# Mutating an antibody Fv against an ArsR-type helix-turn-helix protein

The binder covers two neighbouring patches on its target, an HTH arsR-type domain-containing protein from Paracoccaceae. One is a short helix with small residues near its start and an exposed tyrosine further along. The other is a pair of strands and their connecting loop, which present lysine, arginine, glutamate and tryptophan.

Target sequence: MKPSKTQERNAAFFNALSHRRRQMLCEILLKQGSNGLPYGALLYKSGLKTATLAHHLRFMDQGGILKRKQKGRETWISVDIAHLRNASIEFTQSVATV

Starting Fv: VH: EVQLVESGGGLVKPGGSLKLSCTASGFTVSDYQMSWVRQTPEKRLEWVAFIEDDEGKTYYPDTVKGRFTISRDNAENTLYLQMSSLKSEDTAIYYCARNYHYTPMYWGLGTTLTVSS VL: DIQMTQSPSSLSASLGGRVTITCKASQDIHIFLAWYQHKPGKGPRLLIHYADLFGPGIPSRFSGSGSGRDYSFSISNLEPEDVATYYCLQYYSLNSFGAGTKLELK

Co-folded model of the target and the binder:
Amino acid sequence: MKPSKTQERNAAFFNALSHRRRQMLCEILLKQGSNGLPYGALLYKSGLKTATLAHHLRFMDQGGILKRKQKGRETWISVDIAHLRNASIEFTQSVATV
Amino acid sequence: EVQLVESGGGLVKPGGSLKLSCTASGFTVSDYQMSWVRQTPEKRLEWVAFIEDDEGKTYYPDTVKGRFTISRDNAENTLYLQMSSLKSEDTAIYYCARNYHYTPMYWGLGTTLTVSS
Amino acid sequence: DIQMTQSPSSLSASLGGRVTITCKASQDIHIFLAWYQHKPGKGPRLLIHYADLFGPGIPSRFSGSGSGRDYSFSISNLEPEDVATYYCLQYYSLNSFGAGTKLELK
């Protein structure tokens, strides 16, 4: 029997935050508020190599917790706070029906 | 260590042509966005060309567009600025730079171009 | 084109002192602002980028701040090696440098 689409989305959401570096990136971005940071500034603040940052951002994208917006010459990256809040509540509610 | 060494500056008459070179060491030129920036006799800084790291798309300000061409030679690990139809206003110290996201981060020492009758 | 208005054009200050230089952009540049130090016979040196992030190997007595159109750069505990010309750069749309600020010591 295959997992449901809901189970797959929930797994991706938790996987987005299951690594200490993705926790660090999330914290850096949350401190910036709804605007986030340009990609180059995020890369510089993280101290990560380009490929390592791209790797972690792919997991965070798959979990639906990032927004991206082109502004000037760079993509700005921010946390999708509404999705982060909603996914957290959704899981907590499933625990509460036990 | 990152090093950039410009060469090829000199005295040229108006309407002439000159090609500047920038030899890079400590990195591969094609892996980074590169630029040329000049300092005029009035001590103003002006960018004159960008080349992207990927497919090498190039950009120029209107003041030099059509007259200047930025290029690179990966085998020589060298950046070039081909200048033609030179004007007295092109007199400057020319710097090559390795950018970090459109910000020149590592610079050479510069080479001087004088355009004079 | 984005115009950068840099003030003042020149400064004189004492060793150990503090100076502040400002740049105002003609439009919002969204923190895409850098500060450079330039000495004769040398290439410019990146001090600050993204308005407040240090360039490589830059000491903390340099600092930057600002947002929108208005940006500031400060040097604390002035040293003889700080005698130079300082430039801001916007890189939001193409590149535009400020006119420069020449710093001298008394």

The helical patch runs from target P38 to K45, and the strand patch from target K71 to W76. Binder residues are labelled heavy or light, and numbering is sequential along each chain. All structures and outcomes here are computed predictions for the interface, and none has been measured.

## Step 1: light F32P/Y92F

In the starting design, light F32 in CDR-L1 rests against target P38, E74 and W76, and light Y92 in CDR-L3 against target K71 and G72. The pair of mutations is predicted to stabilize the complex and becomes the running best.

Light P32 only grazes target E74, while light F92 keeps its packing and adds a backbone hydrogen bond with target R73. Heavy H101 gains a hydrogen bond to target E74 and light Y91 one to target R73, although heavy Y100 leaves target G40. Removing the ring at light 32 may let the binder settle around the strand patch.

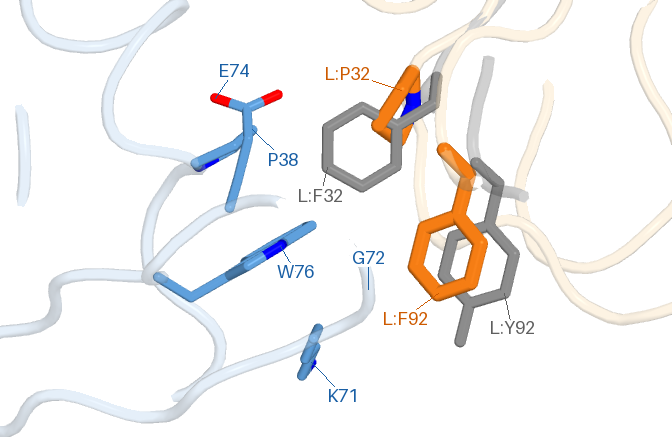
Light F32P/Y92F beside target P38, K71, G72, E74 and W76, with old side chains gray, new ones orange and target residues blue. The close-ups each come from a single predicted structure, whose polar contacts are dashed; only those that persist from model to model count as bonds in the text.

## Step 2: heavy Y102V / light Y50R

Heavy Y102 in CDR-H3 lies against target R73 and E74. Light Y50 in CDR-L2 spans both patches, covering target P38, G40, A41 and E74 and hydrogen bonding to that glutamate. The mutations are predicted to be strongly deleterious and are dropped.

No reliable pose emerges. Arginine could in principle pair with glutamate, but it probably cannot replace a flat ring against the helix.

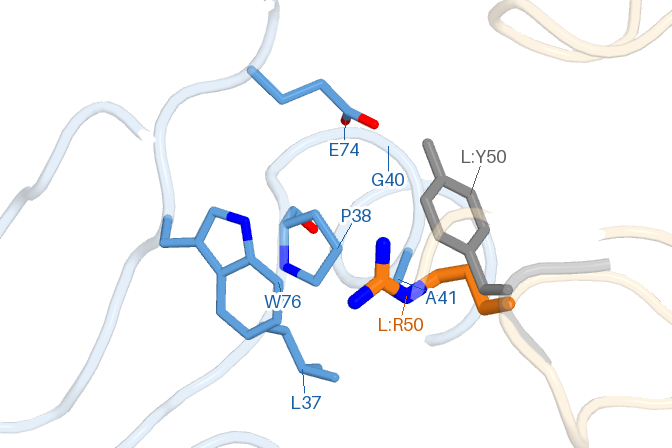
Light Y50R, overlaid on the earlier pose, near target P38, G40, A41 and E74.

## Step 3: light H30W/G55S

Light H30 in CDR-L1 contacts target K71, and light G55 in CDR-L2 just reaches target Y44. The change is predicted to be neutral, so the running best stands.

Light W30 extends to target W76, and light S55 remains peripheral. Light I31 regains target P38, but light Y91 loses its backbone hydrogen bond to target R73, so gains and losses may cancel.

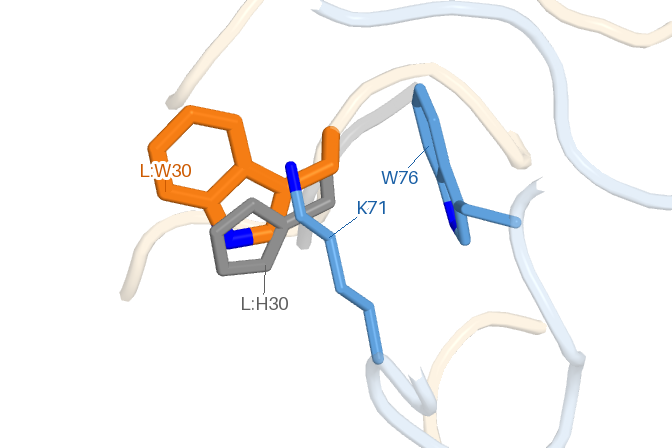
Light H30W with target K71 and W76.

## Step 4: heavy Y102F / light G55A/Y91W

Heavy Y102 contacts target R73 and E74, light G55 skims target Y44, and the backbone of light Y91 in CDR-L3 hydrogen bonds to target R73. Predicted stability is about the same, and the mutations are not kept.

Heavy F102 preserves the packing, suggesting that the hydroxyl there is dispensable. Light W91 loses the hydrogen bond and only brushes target R73 and E74, while light A55 adds little.

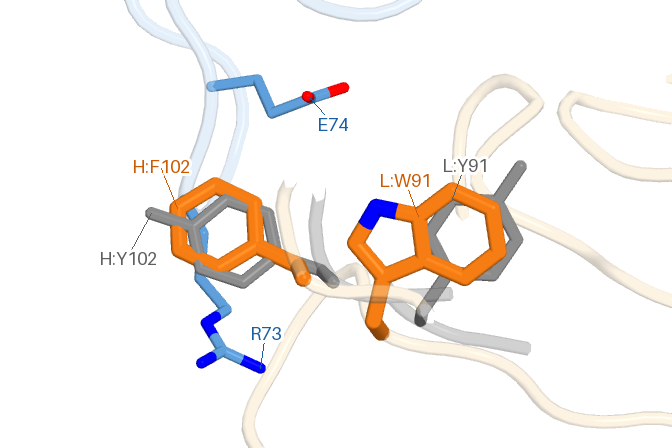
Heavy Y102F and light Y91W with target R73 and E74.

## Step 5: heavy Y102R / light I31T

Heavy Y102 sits against target R73 and E74, and light I31 in CDR-L1 against target W76. These mutations are predicted to destabilize the complex greatly and are discarded.

The binder cannot be placed with confidence. A positive charge beside target R73 may be repelled, and threonine offers the target tryptophan less nonpolar surface than isoleucine does.

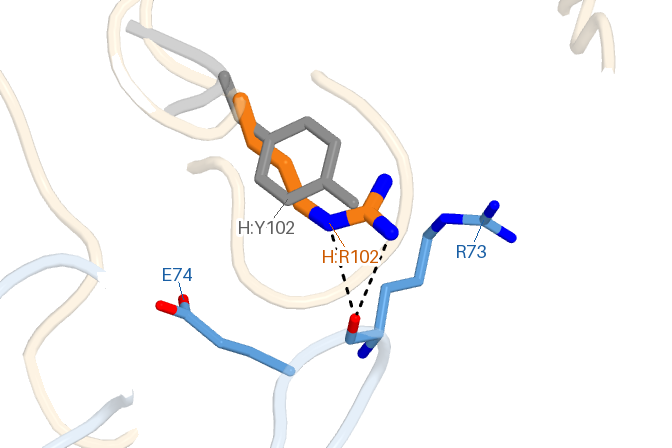
Heavy Y102R with target R73 and E74.

## Step 6: heavy Y100A / light Y50R/Y91R

Heavy Y100 in CDR-H3 lies on target L43 and Y44 and hydrogen bonds to the latter's backbone. Light Y50 links the helix to target E74, and light Y91 bonds through its backbone to target R73. The combination is predicted to be highly deleterious, leaving the running best unchanged.

The pose is too uncertain to read. Losing three aromatic rings while adding positive charge near target R73 is a plausible cause.

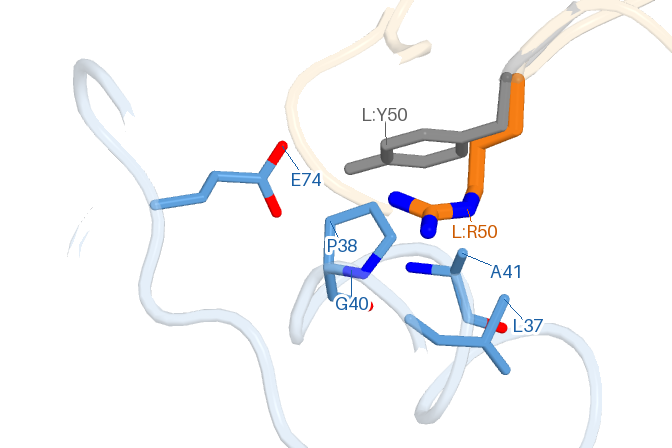
Light Y50R, superimposed on the earlier pose, with target L37, P38, G40, A41 and E74.

## Step 7: light Y50Q/G55Y

Light Y50 covers the start of the target helix and bonds to target E74, while light G55 hardly meets target Y44. A large destabilization is predicted, and neither mutation is retained.

There is no dependable pose. Glutamine can donate a hydrogen bond but lacks the broad face of tyrosine, and a bulky replacement for glycine may also disturb CDR-L2.

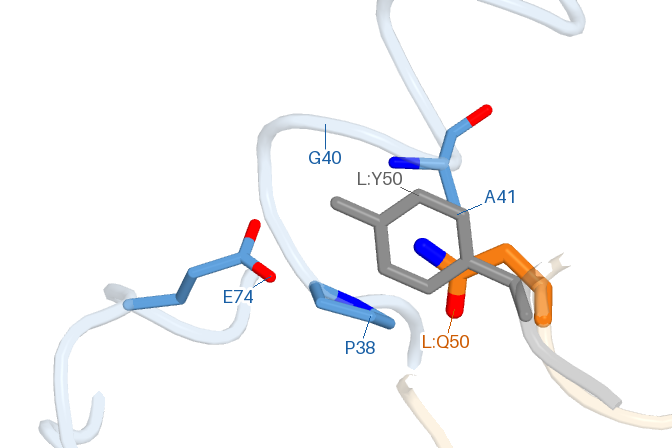
Light Y50Q, placed on the earlier pose, with target P38, G40, A41 and E74.

## Step 8: light Y50W/L53A

Light Y50 contacts target P38, G40, A41 and E74, and its CDR-L2 neighbour, light L53, continues along target A41, Y44 and K45. The pair is predicted to be severely deleterious and is set aside.

The modelled placement is unreliable. Tryptophan may be too large for the tyrosine's site, alanine may be too short to cover the helix, or both.

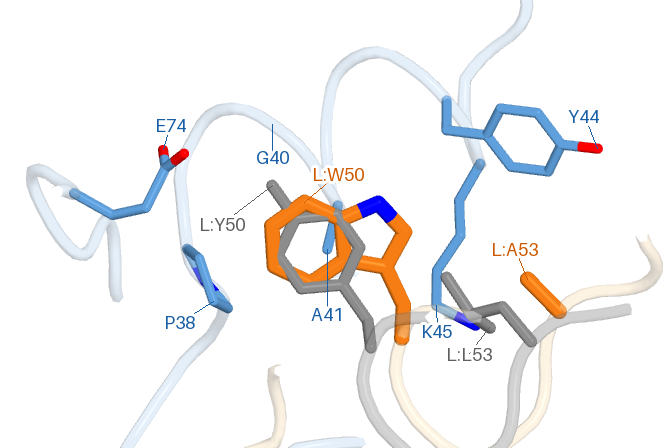
Light Y50W/L53A with target P38, G40, A41, Y44, K45 and E74.

## Step 9: heavy Y100F / light H30E

Heavy Y100 contacts target L43 and Y44, with a hydrogen bond to the latter's backbone, and light H30 leans on target K71. The mutations are predicted to be beneficial and enter the running best.

Light E30 forms a salt bridge with target K71 and also meets target W76. Heavy F100 keeps the packing without the hydrogen bond, and light Y91 loses its bond to target R73. Charge pairing is a likely source of the gain, though neither mutation is tested alone.

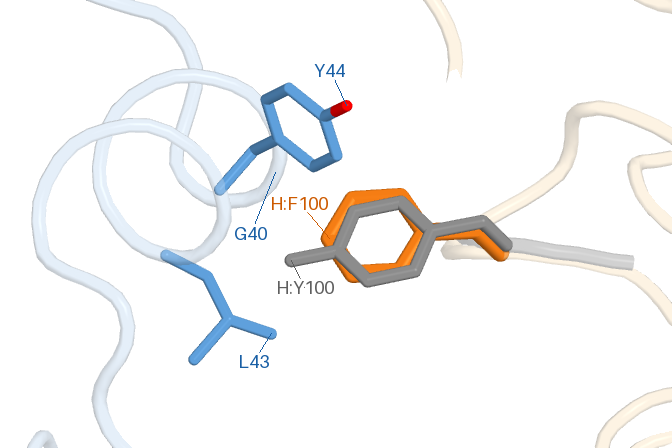
Heavy Y100F with target G40, L43 and Y44.

## Step 10: light Y50F/F92Y

Light Y50 lies on the target helix with its hydroxyl bonded to target E74. Light F92 covers target K71 and G72 and shares a backbone hydrogen bond with target R73. The exchange is predicted to destabilize the complex sharply and is rejected.

Light F50 stays on the helix but loses target E74, as does heavy Y102. Light Y92 adds a hydrogen bond to the backbone of target G72, which apparently cannot make up for the lost glutamate contacts.

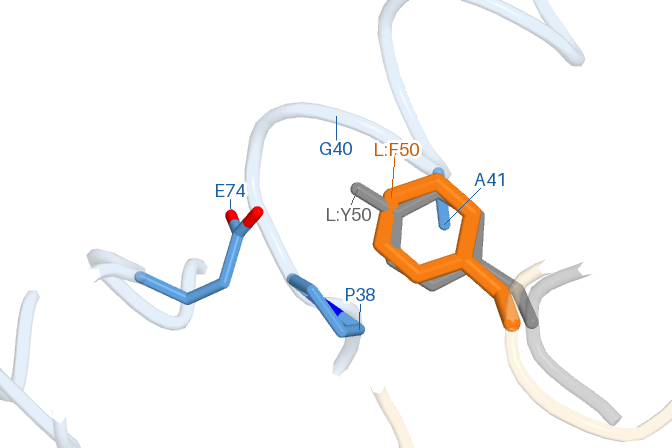
Light Y50F with target P38, G40, A41 and E74.

## Step 11: heavy H101L / light F92Q

Heavy H101 in CDR-H3 touches target Y39, G40 and E74 and hydrogen bonds to the glutamate. Light F92 rests on target K71 and G72. The pair is predicted to be deleterious, so the running best holds.

Heavy L101 makes only glancing contact, and light Q92 keeps the backbone bond to target R73 but loses the packing. Both losses probably matter: leucine's side chain cannot hydrogen bond, and glutamine lacks a ring to lay against the lysine.

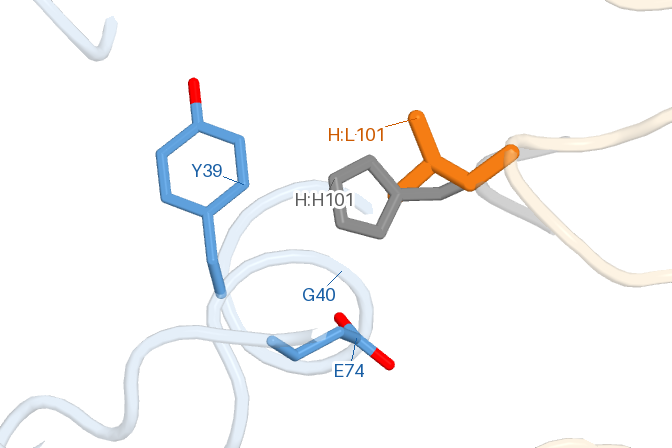
Heavy H101L with target Y39, G40 and E74.

## Step 12: light P32V/Y91W/L94K

Light P32 scarcely reaches target E74, light Y91 brushes target R73 and E74, and the backbone of light L94 in CDR-L3 bonds to target R73. Together the mutations are predicted to stabilize the complex, giving a new running best.

Light V32 now packs against target E74 and light W91 hydrogen bonds to it, while light K94 loses the backbone bond. Heavy H101 and Y102 give up their packing on that glutamate. The same tryptophan makes no such bond in step 4, so its fit may depend on neighbours such as light V32.

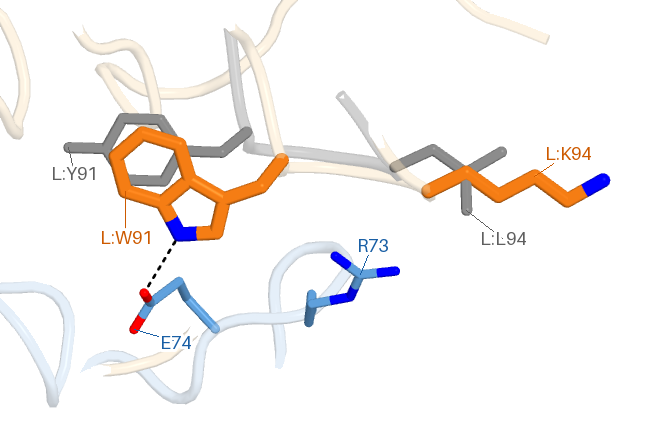
Light Y91W/L94K with target R73 and E74.

## Step 13: heavy F100H / light W91Y

Heavy F100 lies on target L43 and Y44, and light W91 donates a hydrogen bond to target E74. The result is predicted to be neutral and is not carried forward.

Heavy H100 keeps the packing and bonds to the backbone of target G40. Light Y91 trades the glutamate bond for a backbone bond to target R73. These changes may offset each other, or the tryptophan may contribute little on its own.

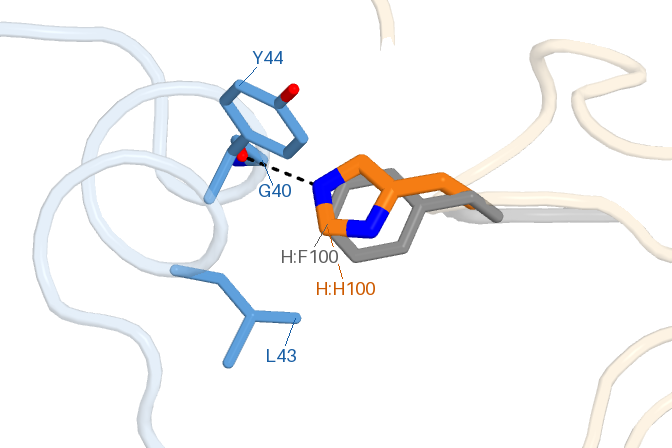
Heavy F100H with target G40, L43 and Y44.

## Step 14: light Y50K/F54I/N95S

Light Y50 bridges the helix and target E74. The backbone of light F54 in CDR-L2 hydrogen bonds to target Y44, and light N95 in CDR-L3 bonds to target R73. The set is predicted to be strongly deleterious and is dropped.

No trustworthy pose is found. Lysine probably fits the tyrosine's site poorly despite the nearby glutamate, and serine may be too short to reach target R73.

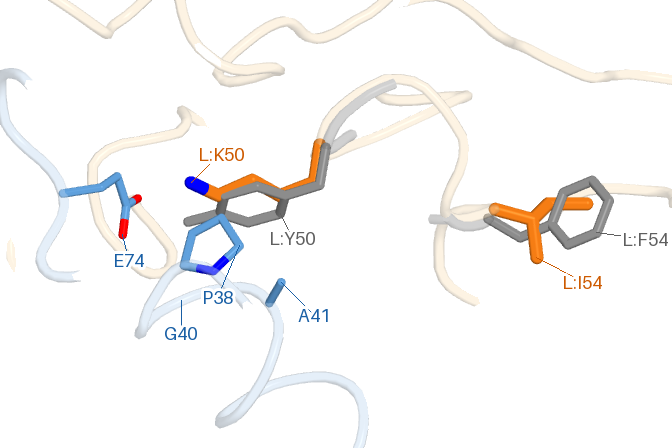
Light Y50K/F54I, overlaid on the earlier pose, with target P38, G40, A41 and E74.

## Step 15: heavy Y102L / light Y50H/F54Y

Heavy Y102 rests on target R73, light Y50 on the helix and target E74, and light F54 bonds through its backbone to target Y44. The mutations are predicted to destabilize the complex greatly, and the running best stays.

Most contacts survive. Light H50 even keeps the hydrogen bond to target E74, though it no longer packs against it. That bond alone seems insufficient, but the contacts do not explain so large a loss.

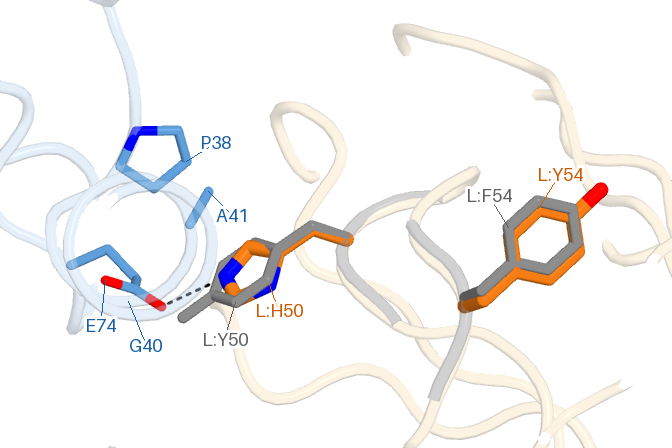
Light Y50H/F54Y with target P38, G40, A41 and E74.

## Step 16: light Y50R/L53F

Light Y50 covers target P38, G40, A41 and E74, and light L53 meets target A41 and K45. The variant is predicted to be highly deleterious and is discarded.

As with every variant carrying light R50, the pose is uncertain. The arginine is therefore the main suspect, although phenylalanine could also crowd the helix.

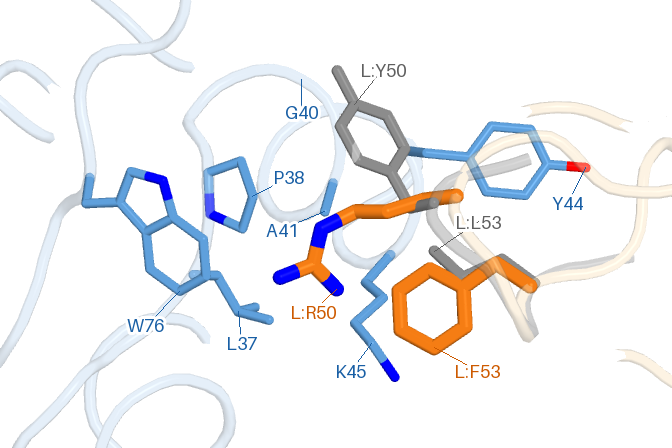
Light Y50R/L53F, set on the earlier pose, with target P38, G40, A41, Y44, K45 and W76.

## Step 17: heavy F100M / light Y50N/F54V

Heavy F100 contacts target L43 and Y44, light Y50 joins the helix to target E74, and the light F54 backbone bonds to target Y44. A large loss of stability is predicted, so none of the mutations is kept.

The new contacts cannot be assigned reliably. Asparagine is probably too short to span both patches, and the other mutations remove further rings near the helix.

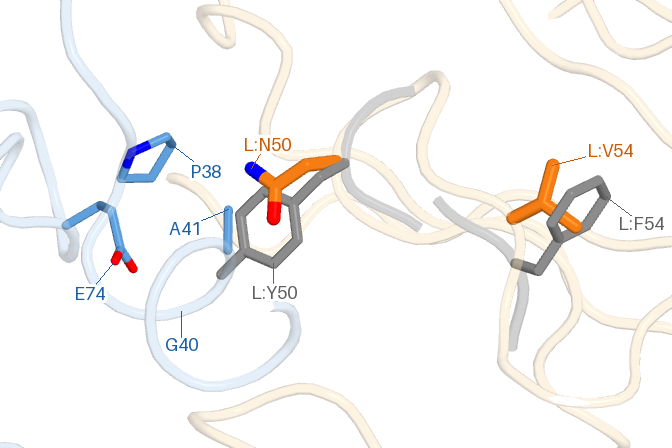
Light Y50N/F54V with target P38, G40, A41 and E74.

## Step 18: light E30L/Y50F

Light E30 pairs with target K71 and touches target W76, while light Y50 covers the helix and hydrogen bonds to target E74. The mutations are predicted to destabilize the complex and are not adopted.

Both new side chains preserve the packing, but the salt bridge and hydrogen bond disappear. Added contacts from heavy H101 and light L53 do not compensate, which suggests that polar pairing matters here as well as shape.

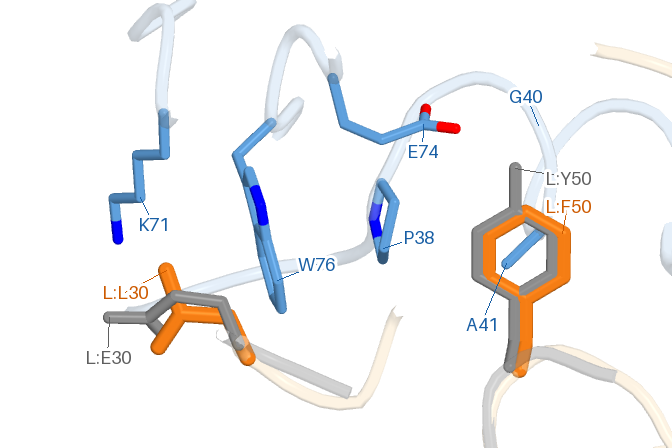
Light E30L/Y50F with target P38, G40, A41, K71, E74 and W76.

## The final design

The overall best is the design from step 12, which carries heavy Y100F and light H30E/F32V/Y91W/Y92F/L94K. Its complex is confidently modelled and predicted to be far more stable than the starting one.

Final Fv: VH: EVQLVESGGGLVKPGGSLKLSCTASGFTVSDYQMSWVRQTPEKRLEWVAFIEDDEGKTYYPDTVKGRFTISRDNAENTLYLQMSSLKSEDTAIYYCARNFHYTPMYWGLGTTLTVSS VL: DIQMTQSPSSLSASLGGRVTITCKASQDIEIVLAWYQHKPGKGPRLLIHYADLFGPGIPSRFSGSGSGRDYSFSISNLEPEDVATYYCLQWFSKNSFGAGTKLELK

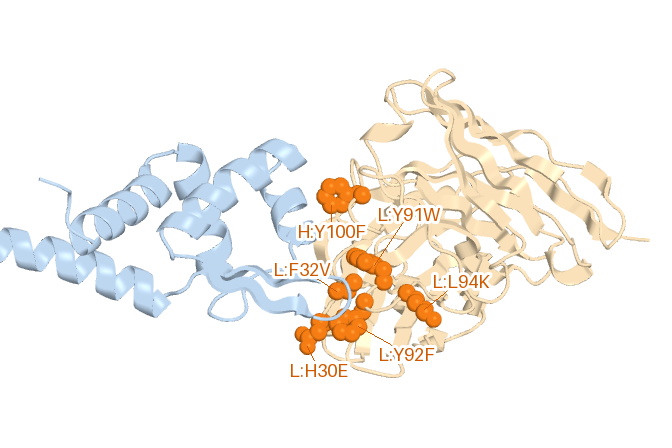
The whole final complex, with the target pale blue, the binder pale orange and side chains that differ from the start as orange spheres.

## What this target wants from a binder

The predictions favor a tyrosine at light 50, with its ring over target P38, G40 and A41 and its hydroxyl on target E74. Every variant that replaces it fares worse, although each also carries other mutations. Around the same glutamate, the favored design places hydrogen bond donors at heavy H101 and light W91 and a compact valine at light 32. Tyrosine also appears workable at light 91.

On the strand patch, the predictions favor an acidic residue at light 30 for target K71, phenylalanine at light 92 over target K71 and G72, and an aromatic ring at heavy 102 against target R73. Light I31 supplies nonpolar contact with target P38 and W76, and light N95 a hydrogen bond to target R73. Along the helix, they favor a ring at heavy 100 against target L43 and Y44 and leucine at light 53, with light H49 and the light F54 backbone also holding target Y44.

The computed results argue against replacing light Y50, even with a positive charge that might pair with target E74. They also disfavor arginine beside target R73, aliphatic replacements in CDR-H3, and mutations that keep the packing while removing the polar partners of target K71 and E74.